# Fitting a nanobody to a ribonuclease P protein

How do you grip a surface that mixes positive charges, exposed aromatic rings and bare backbone? That was the problem posed by this site on the ribonuclease P protein component of Microcystis aeruginosa, where a binder had to bury nonpolar surface without stranding polar groups. All structures and binding outcomes here were computed, and none has been measured.

Target: MGLPQIHRLKHRQDFQAVYGTGKRYHGSHLTLISLEDSCPDAPGPSRFGISISKKVSKKAVVRNRLKRQIRAVIRELLPEIAAGWRGIIIIRPGAIECNYEHFLRELKQLLVKANIIHGH

Starting nanobody: QVQLQESGGGLVQAGGSLRLSCAASGTSISSNIAGWYRQAPGKERELVASIFGFGDTNYADSVKGRFTISRDNAKNTVYLQMNSLKPEDTAVYYCAVVELSERDYTLPNEYWGQGTQVTVSS

This is the structural model for those sequences.
């Protein structure tokens, strides 16, 4: 069970736009790049892509496992996530050692910094 | 092997101008996202300007109207024209290229230059 399709960032032009214009927020094992959509009247669901380099692991099985963990974290956070955003989560070297709870804490902190999740 | 070589940095008086260049080899500027980032001591690296697609550009609010990013696809080079420089613009400036895989956009390559120092004296 992955991230629902309406919350997935899939097209090259969306990745290009987020990389080119998005703001970067750095954690210890994840980087969030966020871009607010330009449709202010009726914002659609926020959409996320997950990027990972071969420097994290040369094994596709490992990279796919990490992506699935991050998708599960996003899915858990969806009730708190504001509409109208495009995001890319970059999984950084050293993330292999992280568990689900670390990813949940770190990604939530980044989303709060980006104003995608309301903070305290 | 991808290499990004920045040049054009230096010392300049406030109000002056500099033009940074980034020559790329092993990757294409025209097909990818090219950008300039800067990092002042004690600060996080921040996006200054980017160019991608069919010439789409983006600028940090702090540099809008003063800096212009451009590229020369024939020379595989990206430029940053910096006008009306302020002491706050003092930083190491880095060229970066994000290469998106044609088959899987979730496996990007990011390439970074060594950086070039820009110092703006008051």
């Amino acid at each position: 069970m992955g991230l629902p399709q309406i919350h997935r960032l899939k097209h090259r032009q969306d990745f290009q736009a987020v990389y080119g214009t998005g703001k970067r927020y750095h954690g210890s094992h994840l980087t969030l790049i966020s871009l607010e959509d330009s449709c202010p009247d009726a914002p659609g669901p926020s959409r996320f892509g997950i990027s990972i380099s071969k420097k994290v692991s040369k094994k596709a099985v490992v990279r796919n496992r990490l992506k699935r963990q991050i998708r599960a974290v996003i899915r858990e956070l969806l009730p708190e996530i504001a509409a109208g955003w495009r995001g890319i989560i970059i999984i950084r070297p050293g993330a292999i050692e992280c568990n689900y709870e670390h990813f949940l804490r770190e990604l939530k902190q980044l989303l709060v910094k980006a104003n995608i999740i309301h903070g305290h | 092997q991808v290499q990004l070589q920045e040049s054009g940095g230096g010392l300049v008086q406030a109000g002056g101008s500099l033009r940074l260049s980034c020559a790329a080899s092993g990757t294409s500027i025209s097909s990818n996202i090219a950008g300039w980032y800067r990092q002042a001591p004690g600060k996080e690296r921040e996006l200054v300007a980017s160019i991608f697609g069919f010439g789409d550009t983006n600028y940090a609010d702090s540099v809008k109207g003063r800096f212009t990013i451009s590229r020369d696809n024939a020379k595989n080079t990206v430029y940053l024209q910096m006008n009306s420089l302020k002491p706050e613009d003092t930083a190491v400036y880095y060229c970066a290229v994000v290469e998106l895989s044609e088959r899987d956009y979730t496996l990007p390559n990011e390439y970074w230059g060594q950086g070039t120092q820009v110092t703006v004296s008051s």

Numbering runs sequentially along each chain rather than following an antibody scheme. Initially, the binder's CDR1 and CDR2 loops lay against the target helix carrying Gln16, Tyr19 and Gly20, while CDR3 reached across to the target's Ile52 and Lys67. Every mutation was in the binder, and each trial was compared with the baseline, the best design up to then.

## Trial 1: Ser50 and Thr106

Carrying leucine in place of Ser50 and isoleucine in place of Thr106, the binder was predicted to bind far worse. Ser50 had hydrogen-bonded to the backbone of the target's Gly20, and Thr106 to the target's Lys67. Both replacements lacked a hydroxyl, but with no reliable pose to inspect, neither could be singled out.

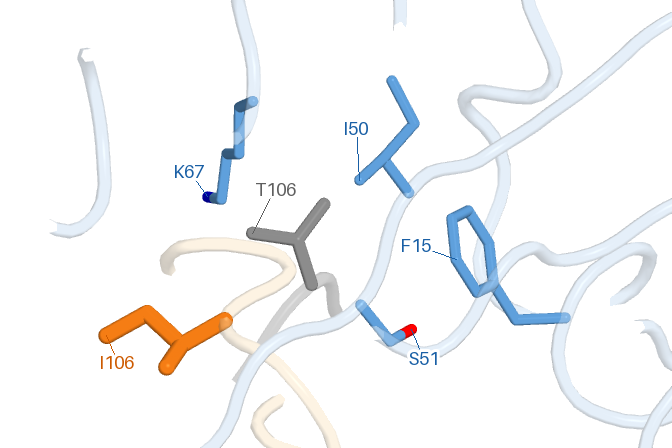
Isoleucine in place of Thr106 near the target's Phe15, Ile50 and Lys67, with the old side chain gray, the new one orange and target residues blue. Throughout, dashed lines are the polar contacts of just the one model drawn; the text counts only contacts that most of the models share.

## Trial 2: Gly53, Asp104 and Tyr105

With leucine in place of Gly53, isoleucine in place of Asp104 and histidine in place of Tyr105, predicted recognition deteriorated sharply, and the pose was again uncertain. Only Tyr105 had made substantial contact, against the target's His11, Arg12 and Phe15. Shrinking that ring may have hurt, as may either added hydrophobic group.

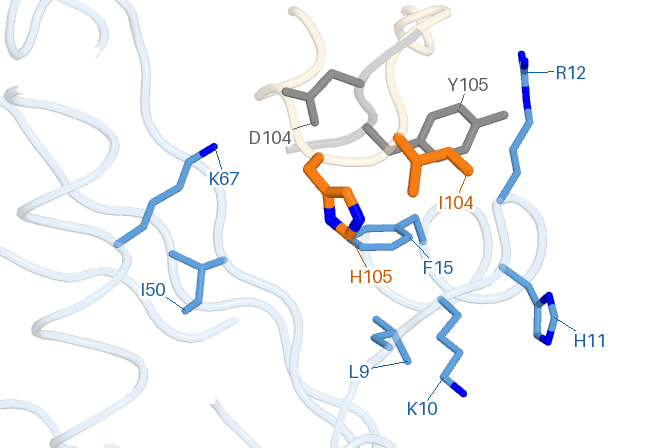
Histidine in place of Tyr105 and isoleucine in place of Asp104, with the target's His11, Arg12, Phe15 and Lys67.

## Trial 3: Glu102 and Pro108

According to the prediction, arginine in place of Glu102 and phenylalanine in place of Pro108 made the binder better at holding the target. Both joined the baseline. Position 102 only grazed the target's Arg12, before and after. Pro108 had rested on the target's Tyr19 and Ser51, whereas Phe108 covered target residues Ser51, Ile52, Ser53 and Ile90 and made a backbone hydrogen bond with Ile52. That broader footprint was a plausible cause, though it was not tested alone.

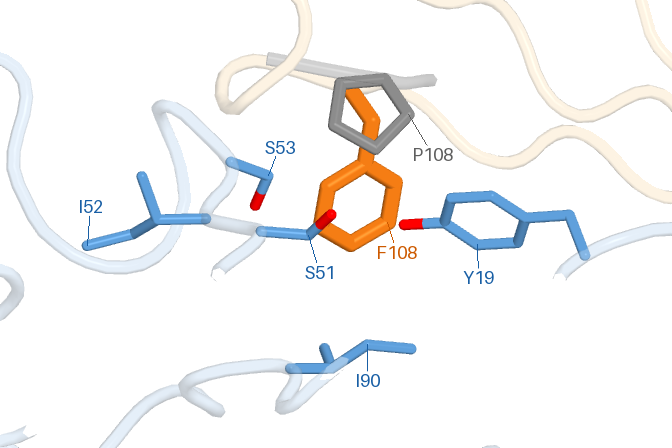
Phenylalanine in place of Pro108, with the target's Tyr19, Ser51, Ile52, Ser53 and Ile90.

## Trial 4: Ser31

Threonine in place of Ser31 didn't appreciably move predicted binding, and the serine stayed. The residue's backbone kept its hydrogen bond to the target's Arg12 but lost one to Gln16. With contact running through the main chain, an extra methyl group presumably had little to offer.

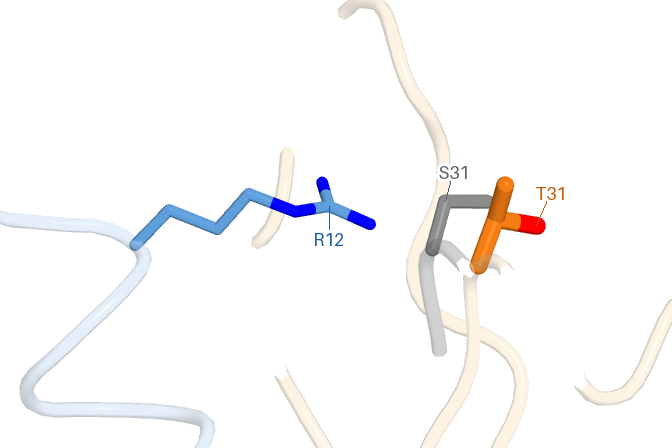
Threonine in place of Ser31 beside the target's Arg12.

## Trial 5: Ser50

Carrying aspartate in place of Ser50, the binder was expected to bind much worse, and no dependable pose emerged. Serine could donate a hydrogen bond to the backbone of the target's Gly20. A carboxylate normally cannot, and burying its charge there would probably be costly.

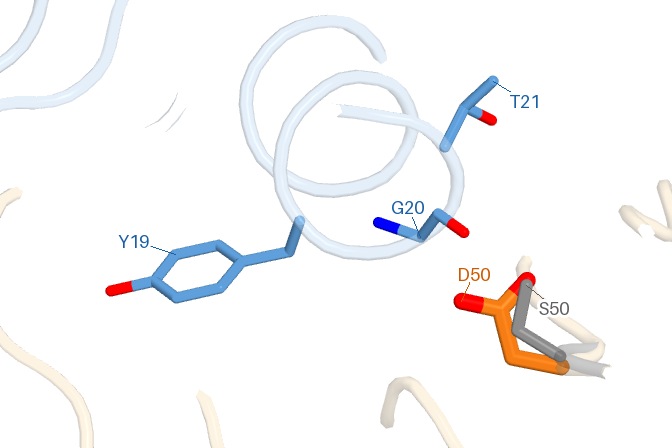
Aspartate in place of Ser50, with the target's Tyr19, Gly20 and Thr21.

## Trial 6: Ser31, Phe52 and Phe108

With threonine in place of Ser31, tyrosine in place of Phe52 and valine in place of Phe108, modelled recognition deteriorated. Thr31 and Val108 had no consistent target contact, and Tyr52 kept the target's Gln16 and Ala17 but lost Gly20. Since threonine alone had been neutral, suspicion fell on the other two.

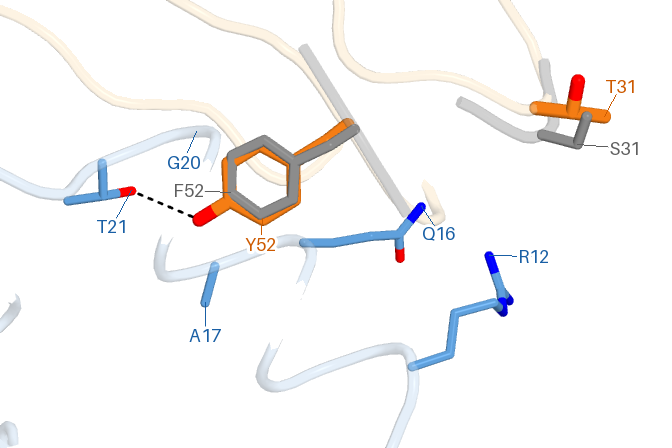
Tyrosine in place of Phe52 and threonine in place of Ser31, with the target's Arg12, Gln16, Ala17 and Gly20.

## Trial 7: Asn58, Val98 and Leu100

Glycine in place of Asn58, leucine in place of Val98 and methionine in place of Leu100 gave a better predicted hold, and all three entered the baseline. In the preceding model, Leu100 had leaned only on the target's Tyr19, with a backbone hydrogen bond to Arg12. Flexible Met100 spread over the target's Arg12, Phe15, Gln16 and Tyr19, while Leu98 stayed on Tyr19. Gly58 gave up asparagine's hydrogen bond to the target's Gly20, but the binder's Leu47 and Phe52 now reached the target's Thr21. The combination may have seated the helix more snugly.

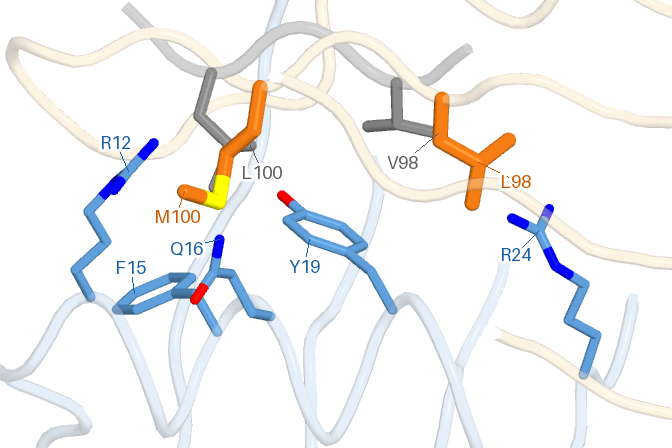
Methionine in place of Leu100 and leucine in place of Val98, with the target's Arg12, Phe15, Gln16 and Tyr19.

## Trial 8: Ser31 and Leu107

Arginine in place of Ser31 with isoleucine in place of Leu107 impaired predicted binding. Position 31 only brushed the target's Arg12 either way. In this baseline, Leu107's backbone hydrogen-bonded to the target's Tyr19 and Ser51, and Ile107 kept only the Ser51 bond. The salt bridge from the binder's Glu110 to the target's Arg24 also vanished. Branching close to the backbone may have disturbed the loop.

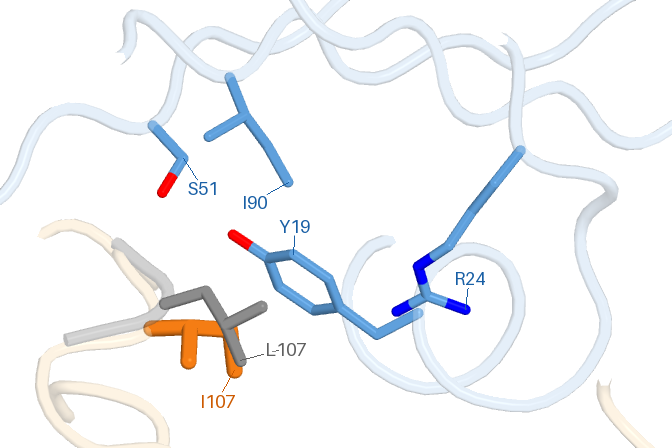
Isoleucine in place of Leu107, with the target's Tyr19, Arg24 and Ser51.

## Trial 9: Ile33 and Phe108

Carrying phenylalanine in place of Ile33 and methionine in place of Phe108, the binder bound far worse in the model. Ile33 had sat against the target's Gln16 and Tyr19. The ring moved to Gly20 and Thr21, apparently displacing the binder's Ser50, which lost its Gly20 contacts. Phe108 was by now only marginally in contact, and Met108 made no stable contact.

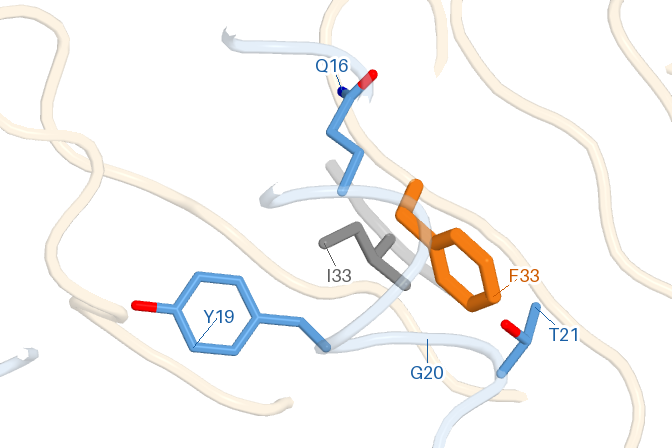
Phenylalanine in place of Ile33, with the target's Gln16, Tyr19, Gly20 and Thr21.

## Trial 10: Phe52, Leu98 and Tyr105

With tryptophan in place of Phe52, valine in place of Leu98 and arginine in place of Tyr105, computed recognition declined. The first two kept their partners. Arg105 retained the target's Phe15 and found Lys10, but lost tyrosine's packing on Arg12 and its backbone bond to Tyr19. Extra positive charge may have suited this basic patch poorly.

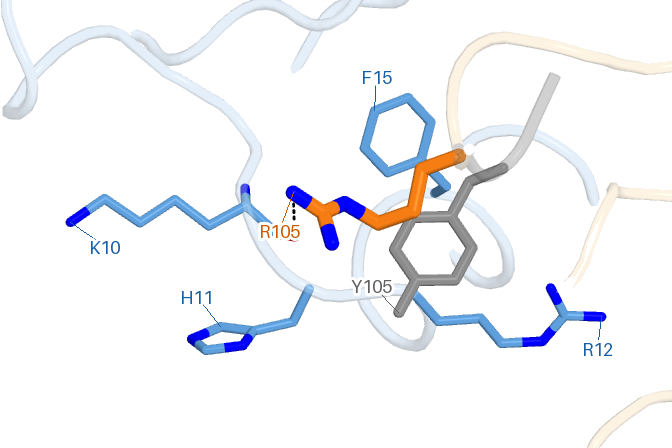
Arginine in place of Tyr105, with the target's Lys10, Arg12 and Phe15.

## Trial 11: Tyr105

According to the prediction, glycine in place of Tyr105 weakened the binder's hold. The backbone hydrogen bond to the target's Tyr19 survived, while packing on Arg12 and Phe15 disappeared, suggesting that the ring itself contributed.

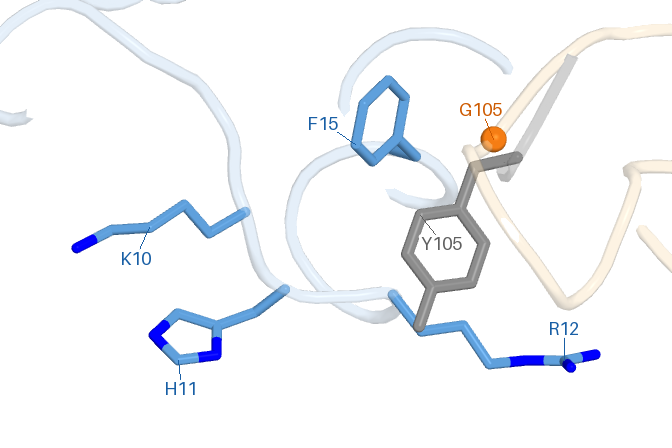
Glycine in place of Tyr105, with the target's Arg12 and Phe15.

## Trial 12: Met100, Leu107 and Glu110

Tryptophan in place of Met100, glutamate in place of Leu107 and arginine in place of Glu110 left predicted binding about level, and none was kept. The pose shifted. Glu107 left the target's Tyr19 and Ser51 for salt bridges with Arg63 and Lys67, while Arg110 lost the bridge to the target's Arg24 and Trp100 lost Arg12. Gains and losses may have cancelled.

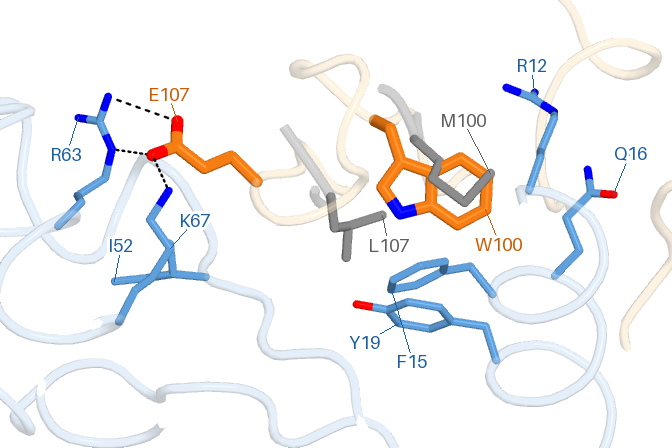
Glutamate in place of Leu107 and tryptophan in place of Met100, with the target's Phe15, Tyr19, Arg63 and Lys67.

## Trial 13: Ser50

Carrying arginine in place of Ser50, the binder was predicted to bind much worse. Arginine kept the hydrogen bond to the target's Gly20 and added contact with Thr21, so lost contacts did not explain the drop. Crowding or buried charge seemed likelier.

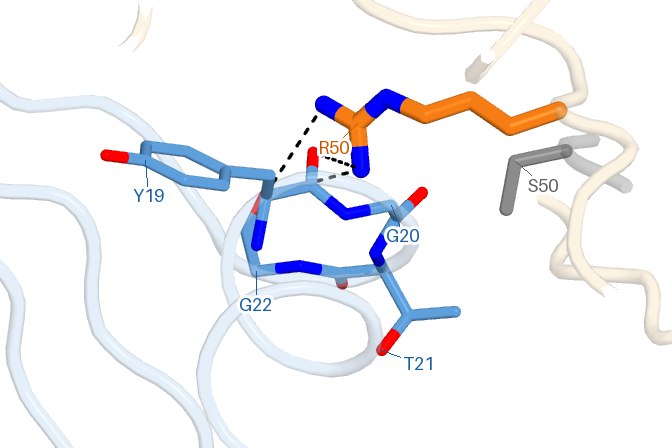
Arginine in place of Ser50, with the target's Gly20, Thr21 and Gly22.

## Trial 14: Tyr105

With tryptophan in place of Tyr105, predicted recognition worsened. Packing on the target's Arg12 and Phe15 and the backbone bond to Tyr19 all persisted, so the contacts offered no explanation.

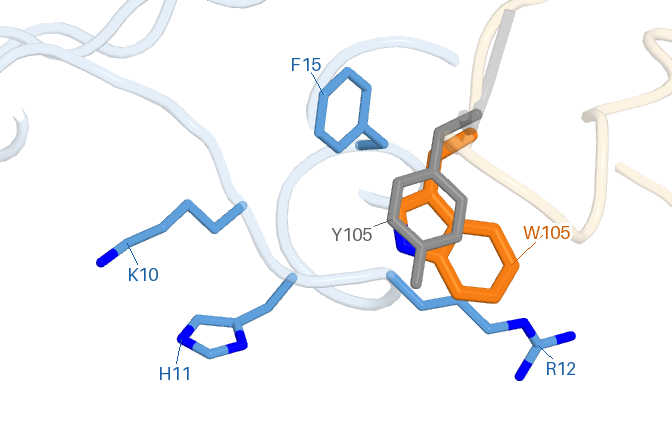
Tryptophan in place of Tyr105, with the target's His11, Arg12 and Phe15.

## Trial 15: Ser50 and Phe52

Tyrosine in place of Ser50 and glutamate in place of Phe52 made the modelled hold far worse and shifted the pose. Tyr50 lay on the target's Gly20 and Thr21 without serine's hydrogen bond. Glu52 lost all of phenylalanine's packing along the target helix, from Gln16 to Thr21. Added bulk and lost nonpolar cover probably both mattered.

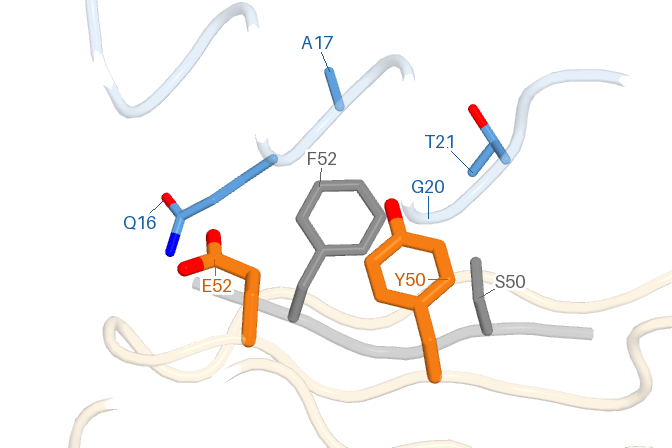
Tyrosine in place of Ser50 and glutamate in place of Phe52, with the target's Gln16, Ala17, Gly20 and Thr21.

## Trial 16: Ser50

Glycine in place of Ser50 improved predicted binding and entered the baseline. It gave up the hydrogen bond to the target's Gly20 and only skimmed Gly20 and Thr21. Every larger replacement had come with a steep drop, so clearance here apparently mattered more than that bond.

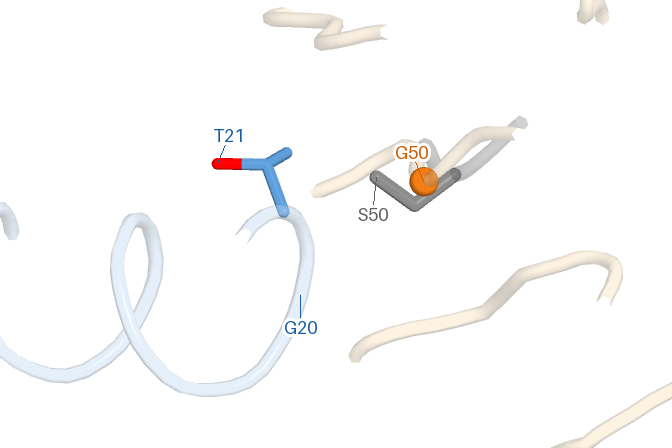
Glycine in place of Ser50 opposite the target's Gly20 and Thr21.

## Trial 17: Ile33, Phe52 and Leu107

Carrying valine in place of Ile33, methionine in place of Phe52 and isoleucine in place of Leu107, the binder was expected to bind far worse. All three kept their partners, although the binder's Met100 lost the target's Phe15. The contacts hardly accounted for so large a fall.

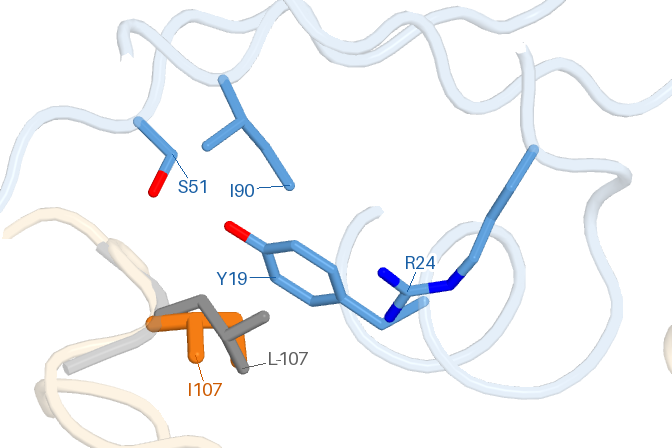
Isoleucine in place of Leu107, with the target's Tyr19, Ser51 and Ile90.

## Trial 18: Phe52, Asp104 and Glu110

With methionine in place of Phe52, asparagine in place of Asp104 and threonine in place of Glu110, computed recognition deteriorated. Met52 kept phenylalanine's partners, but two salt bridges went: Asp104 to the target's Lys67 and Glu110 to its Arg24. A new hydrogen bond from the binder's Tyr37 to Arg24 apparently did not compensate.

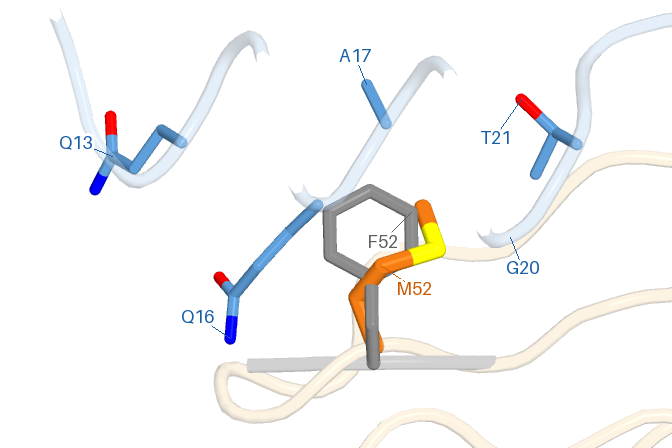
Methionine in place of Phe52, with the target's Gln16, Ala17 and Thr21.

## What this target wants

The best design came from trial 16 and carried Gly50, Gly58, Leu98, Met100, Arg102 and Phe108. It had a confidently modelled interface and was predicted to bind far better than the start.

Final nanobody: QVQLQESGGGLVQAGGSLRLSCAASGTSISSNIAGWYRQAPGKERELVAGIFGFGDTGYADSVKGRFTISRDNAKNTVYLQMNSLKPEDTAVYYCAVLEMSRRDYTLFNEYWGQGTQVTVSS

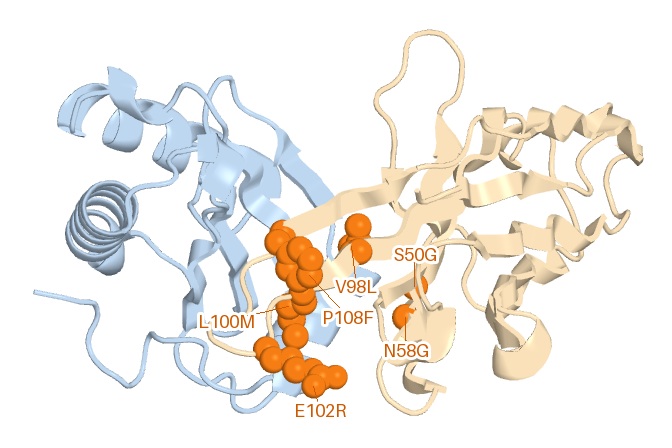
The whole final complex, with the target pale blue, the binder pale orange and side chains that differ from the start as orange spheres.

The predictions favored nonpolar cover for the target helix: binder residues Ile33, Leu98, Met100 and Leu107 around the target's Tyr19, and the binder's Phe52 over the target's Gln16, Ala17 and Thr21. Against the target's Arg12 and Phe15, tyrosine at binder position 105 beat both glycine and tryptophan. The binder's acidic Asp104 and Glu110 complemented the target's Lys67 and Arg24, though their contributions were never isolated. Nor were those of Arg102 and Phe108, and Phe108 made little contact in the end.

The clearest predicted preference was for room opposite the target's Gly20, where glycine at binder position 50 did best. The models argued against bulk or charge there and, less directly, against replacing Phe52 or stripping the acidic partners from the target's basic residues.